Designing a nanobody against a MarR family regulator

How does a binder cover a surface where oily side chains lie among charged ones? Burying a methionine is generally favorable, but burying a glutamate or arginine costs it water and calls for a polar partner. Our target, a MarR family winged helix-turn-helix transcriptional regulator from Arthrobacter, poses this problem at a mostly helical site.

Target sequence: MEFIMRREMDLNETDFQAMQHLMKQRSMSPGELAKLLHLTAAATTTVIDRLARKGHITRTPHPTDRRRLLISPSEQSERAAMEKLMPMIMDVDNKVRSYDDGEQAVIVDFLGSVVASMSSRVEDLKNGHAPSPATEQNDSRKV

Starting binder, a nanobody of 113 residues: QVQLQESGGGLVQAGGSLRLSCAASGNTDGIRFIGWYRQAPGKEREFVAAIFRSGSTLYADSVKGRFTISRDNAKNTVYLQMNSLKPEDTAVYYCASDWLPYWGQGTQVTVSS

Predicted starting complex, target first:
Amino acid sequence: MEFIMRREMDLNETDFQAMQHLMKQRSMSPGELAKLLHLTAAATTTVIDRLARKGHITRTPHPTDRRRLLISPSEQSERAAMEKLMPMIMDVDNKVRSYDDGEQAVIVDFLGSVVASMSSRVEDLKNGHAPSPATEQNDSRKV
Amino acid sequence: QVQLQESGGGLVQAGGSLRLSCAASGNTDGIRFIGWYRQAPGKEREFVAAIFRSGSTLYADSVKGRFTISRDNAKNTVYLQMNSLKPEDTAVYYCASDWLPYWGQGTQVTVSS
Repeated sequence: MEFIMRREMDLNETDFQAMQHLMKQRSMSPGELAKLLHLTAAATTTVIDRLARKGHITRTPHPTDRRRLLISPSEQSERAAMEKLMPMIMDVDNKVRSYDDGEQAVIVDFLGSVVASMSSRVEDLKNGHAPSPATEQNDSRKV
Repeated sequence: QVQLQESGGGLVQAGGSLRLSCAASGNTDGIRFIGWYRQAPGKEREFVAAIFRSGSTLYADSVKGRFTISRDNAKNTVYLQMNSLKPEDTAVYYCASDWLPYWGQGTQVTVSS
């Protein structure tokens, strides 16, 4: 899923992570983004500039301090995200709604167990293996 | 937490117009977009239109040029102006914020031929 979405949006992994944070929060300062990405200020500026050149974000003055800037998803990015993700979310919602409350409770419990198992396995892999810095491709083949 | 209430549905003849309202209350500061969705009998719920906090809008192809979504910030209300209505627009219409966490009861729109 993540690899396909990155390709469809023409984003490398760092840029995709930046857009995920911006879509989750309406806007943020460059410093806030740097903290979320665990990047230096200079590296974050490079990400912001690249996203702005591709039309994925805009810069606006801070509402109470015009000397500061906020970054936010562009109108085109918000629309593209809705167009690409909403059909999938609607499909899942429609399927869940085909079950009664008891059946939904069982599904929620099962999915919670799967996520817990996957989270535990991801944590085990992080503790046993460091990601290779030589690989530009950072794919979702990790479980 | 935000609460949304749909209103404005009713019976209208084909070619007519109707305006739906989606009144928001509670903590609206976190809303990124409000969307309208509809579900006709025996069909799956589908997207109709959305308005983003930035003011950008998006429409399903089936309603482009006939429906207009707008927002009145003073009233915390999103409107769906539906013109040139067709029998195919008959459905229960729902509004929801962001990525569909909460559905209301909806408002019935019936378009007679």

Every structure here, and every gain, loss or tie, is a computed estimate and not a measurement. Residues are numbered sequentially along each chain, without an antibody numbering scheme. Each design is made from and compared with the reference, the best design so far, which is initially the starting nanobody.

1. The S56T replacement is predicted to compromise affinity. In the binder's CDR2 loop, S56 rests against target E75 and hydrogen-bonds to target R79. Threonine keeps the hydroxyl and adds a methyl group, which may fit poorly among the present neighbors. The variant cannot be placed reliably on the target, so the cause is uncertain, and serine stays.

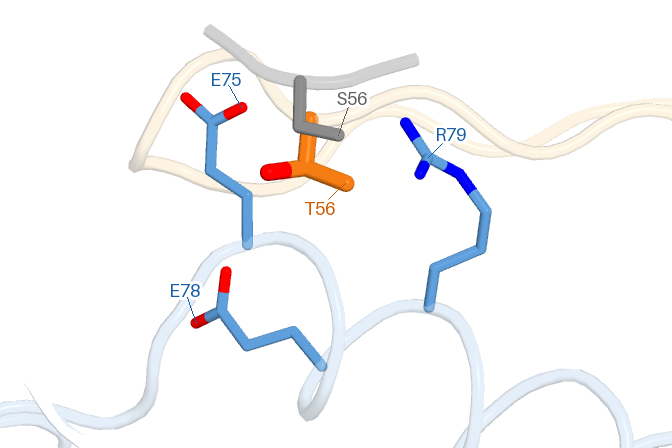
S56T near target E75, E78 and R79, with the old side chain in gray, the new one in orange and target residues in blue. Throughout, dashed lines are the polar contacts of just the one model drawn; a bond that most other predictions lack is treated as absent in the text.

2. The binder bearing I31F is expected to stick about as well as the reference. I31, in CDR1, only grazes target R26, and phenylalanine finds no lasting partner. A salt bridge appears between binder D98 and target R26 without a net benefit, so the reference stands.

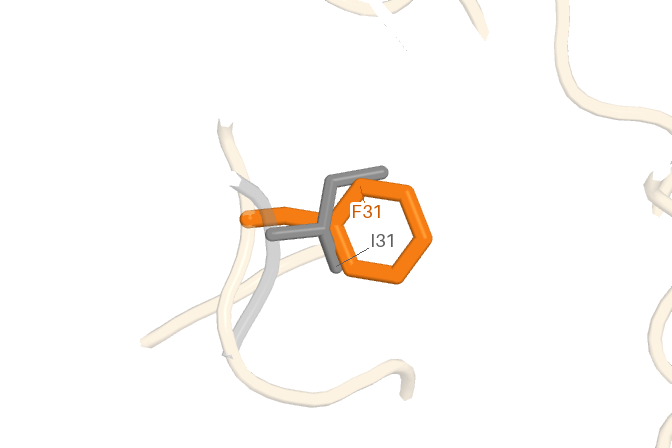
I31F, with the old binder laid onto the new pose and no target residue close enough to draw.

3. For L100N, the predicted outcome is essentially no change in affinity. Neither side chain at this CDR3 position holds a steady contact with the target, which may be why a polar amide can stand in for leucine. Binder W103 stops packing against target D93, and the replacement is not kept.

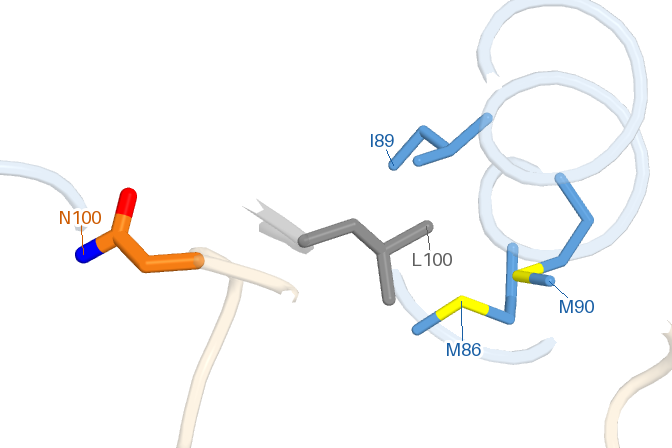
L100N, shown with target M86, I89 and M90.

4. Modelled binding after L58V is about the same. Leucine at this CDR2 position lies against target R79, M82 and E83, and the shorter valine still reaches them. Elsewhere, binder D98 gains a salt bridge to target R26, while binder R32 loses its hydrogen bond to the backbone of target M23. The reference keeps leucine.

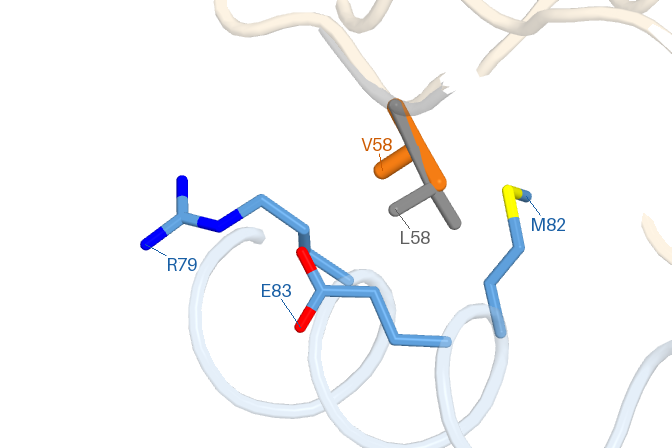
L58V beside target R79, M82 and E83, with the old binder laid onto the new pose.

5. For the T57Y variant, the computed strength of binding persists. T57, in CDR2, hydrogen-bonds to target R79 through its own backbone, whereas tyrosine only brushes that residue. A new hydrogen bond from binder S56 to target E75 may offset the loss. The reference is unchanged.

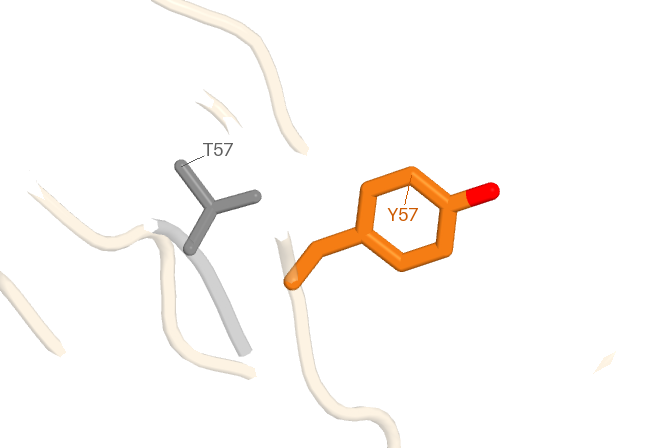
T57Y, with no target residue near enough to be shown.

6. F52D, S56W and L58N together are predicted to make little difference. Binder F52 lies against target E78, R79 and M82, and aspartate trades that packing for a salt bridge to R79. Binder W56 gives up serine's contacts and covers target R79, M82 and E83, the patch formerly under L58, while N58 scarcely reaches E83. Binder S54 also gains a hydrogen bond to target R79. The CDR2 replacements may compensate for one another, but none is carried forward.

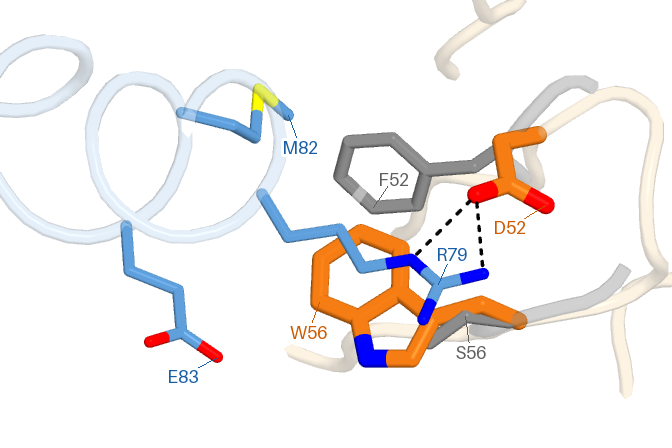
F52D and S56W with target R79, M82 and E83, the old binder superposed on the new pose.

7. The L58F replacement boosts predicted affinity. Like leucine, phenylalanine contacts target R79 and M82, but it reaches E78 in place of E83. Binder R32 now touches target P73, while binder F33 and A50 lose contact with target M82. A flat ring may fit this methionine and the hydrocarbon stems of its charged neighbors better, at least in this version of CDR2. This design becomes the reference.

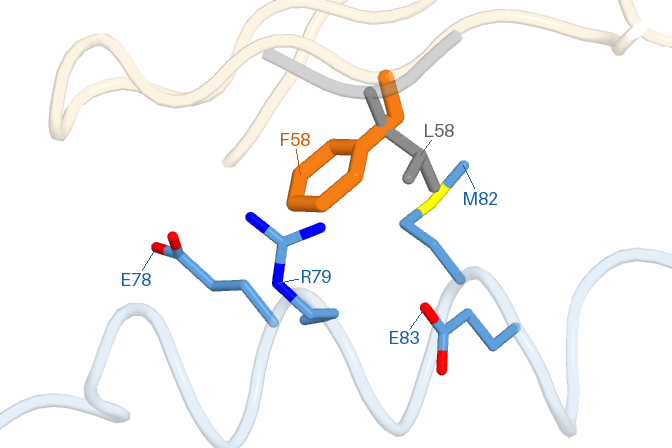
L58F among target E78, R79, M82 and E83.

8. The binder bearing G30D, R32Q and F52L is predicted to stick far worse than the reference. Beforehand, in CDR1, G30 skims target R26 and R32 rests on target P73, while F52 in CDR2 covers target E78 and M82. The variant yields no trustworthy pose. It makes CDR1 more negative and removes an aromatic ring at once, so we cannot blame any single replacement. All are discarded.

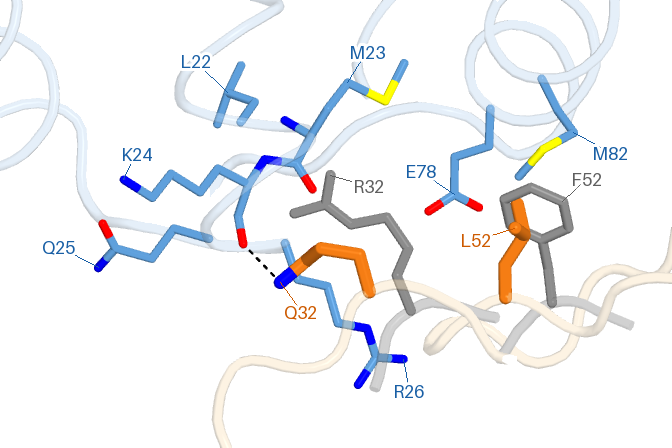
R32Q and F52L, with target residues L22 through R26, E78 and M82.

9. For W99D, the predicted outcome is a large loss of affinity. W99, in CDR3, nestles among target M23, A81, M82, L85, M86 and I89, all nonpolar. With aspartate, no dependable binding arrangement emerges. A small charged group probably can neither fill this space nor recover the cost of shedding water there. Tryptophan stays.

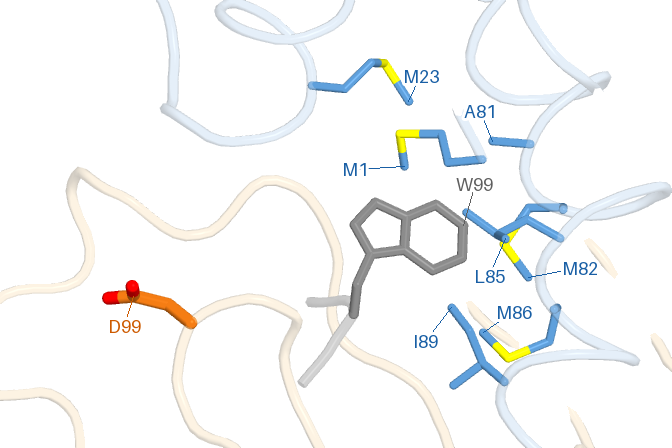
W99D laid onto the earlier design's pose, with target M1, M23, A81, M82, L85, M86 and I89.

10. Computed binding after P101D is stronger. Neither residue at this CDR3 position contacts the target steadily, so direct contacts do not explain the gain. Binder L100 now meets target I89 and M90, and binder F33 regains target M82. Meanwhile, binder F47 leaves target M86, binder W99 leaves target M82, and binder W103 loses its hydrogen bond to target D93. Removing proline's backbone constraint may let the loop settle differently. This is the new reference.

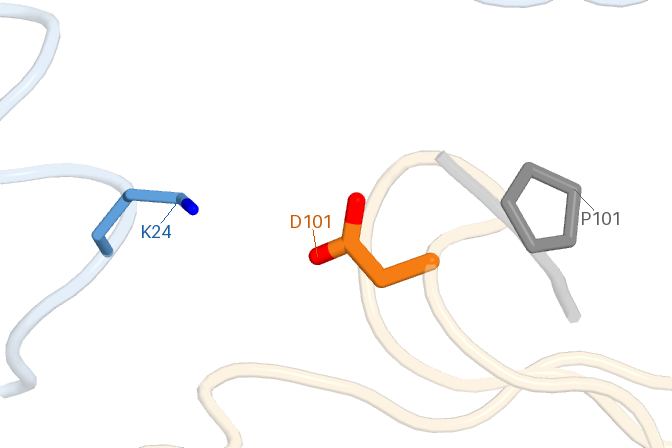
P101D near target K24, with the old binder laid onto the new pose.

11. For the D101G variant, the predicted strength of binding holds roughly steady. Glycine also makes no stable target contact, and target M82 exchanges binder F33 for binder W99. Since glycine does as well as aspartate, the preceding gain probably owes more to losing proline than to adding charge. The reference retains D101.

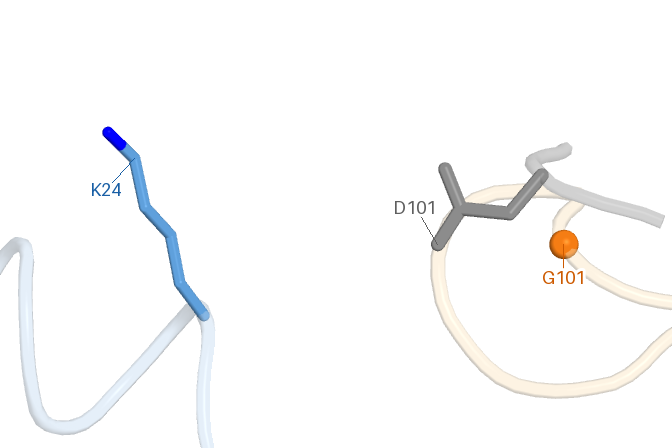
D101G, shown with target K24.

12. With F52S, the prediction is a tie. The ring's packing against target E78 and M82 gives way to a serine hydrogen bond with E78. Binder F33 moves from target M86 to E78, and binder L100 picks up M86, while binder Y37 and R45 lose target M86 and M90, respectively. The new contacts seem to balance those lost, and F52 remains in the reference.

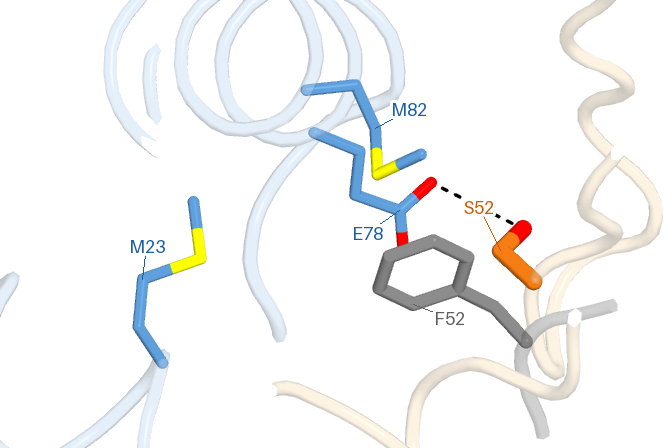
F52S beside target M23, E78 and M82.

13. The combination of F52W, S56T and F58L boosts modelled affinity. The pose shifts, and binder W52 spans target E75, E78, R79 and M82, where phenylalanine reached only E78 and M82. It also hydrogen-bonds to E78, illustrating how tryptophan can offer both a broad face and a polar group. Binder T56 exchanges serine's hydrogen bond to target E78 for one to E75 and leans on R79, while binder L58 returns from target E78 to E83, keeping R79 and M82.

In CDR1, R32 releases the backbones of target L22 and Q25, bonds to that of P73, and forms a salt bridge with E78. Binder F33 loses target M86. No replacement can take the credit alone. Notice that S56T was unfavorable by itself and F58L undoes an earlier gain, which suggests that context matters. All three pass into the new reference.

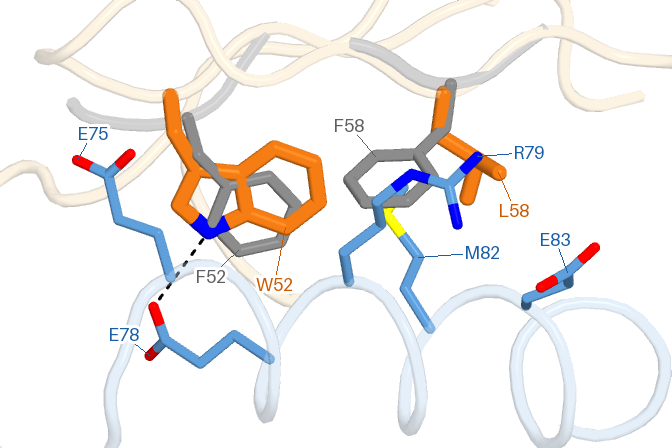
F52W and F58L with target E75, E78, R79, M82 and E83, the old binder superposed on the new pose.

14. The binder bearing R32L is expected to stick far worse than the reference. Leucine still touches target R26, but loses arginine's packing and salt bridge with target E78 and its hydrogen bond to the P73 backbone. Binder T56 and L58 also come away from target R79. Arginine's reach and charged tip probably help anchor this end of the interface, and R32 is kept.

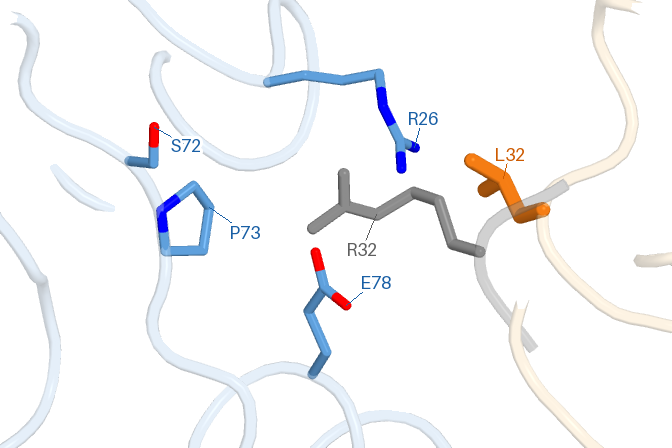
R32L among target R26, S72, P73 and E78.

15. For L58W, the predicted outcome is no appreciable change in affinity. Tryptophan covers target R79, M82 and E83, just as leucine does. Binder F33 and Y37 gain target M86, and binder W52 gains target M23, but binder R32 loses its hold on target P73 and E78. Added packing may be cancelled by lost polar contacts, and the reference stands.

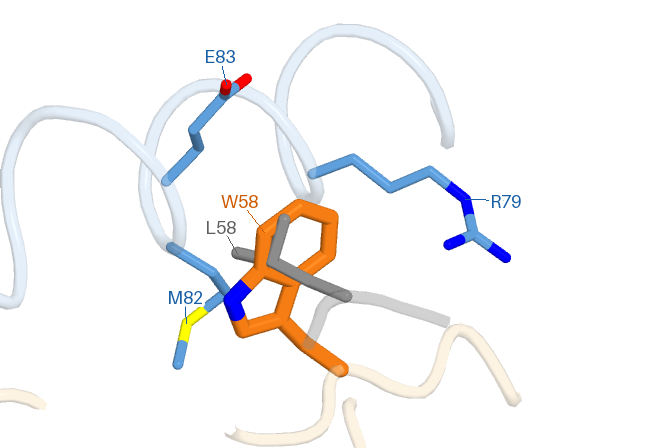
L58W beside target R79, M82 and E83.

The best design overall is design 13, which differs from the start by F52W, S56T and P101D. It is predicted to bind far better than the starting nanobody, with moderate confidence in the modelled interface.

Final sequence: QVQLQESGGGLVQAGGSLRLSCAASGNTDGIRFIGWYRQAPGKEREFVAAIWRSGTTLYADSVKGRFTISRDNAKNTVYLQMNSLKPEDTAVYYCASDWLDYWGQGTQVTVSS

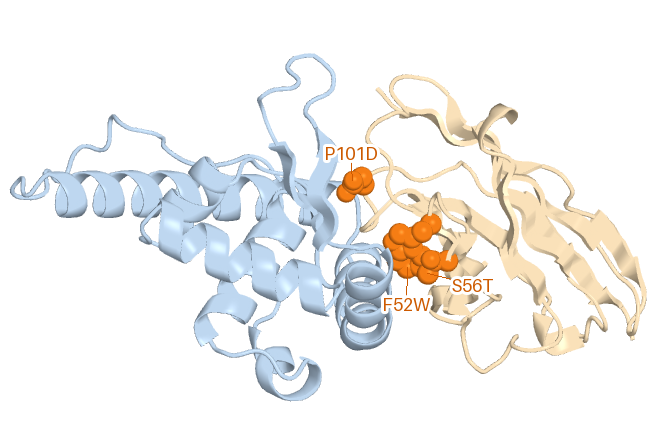
The whole final complex, with the target in pale blue, the binder in pale orange and side chains that differ from the start as orange spheres.

What does this target want from a binder? The predictions favor a nonpolar cover for target M82, M86, I89 and M90, built around binder W99 with help from F33, Y37, F47 and L100. At the charged edge, they favor arginine at binder position 32, paired with target E78 and the P73 backbone, and the combination of binder W52, T56 and L58, which supplies packing and hydrogen bonds around target E75, E78 and R79.

Binder position 58 accepts several hydrophobic side chains, and size alone brings no consistent gain. At binder position 101, aspartate and glycine both appear preferable to proline, although glycine is untested in the final pose, where D101 joins D98 in salt bridges to target R26. Above all, the predictions advise against putting a small charged residue in place of binder W99 or a purely nonpolar one in place of binder R32.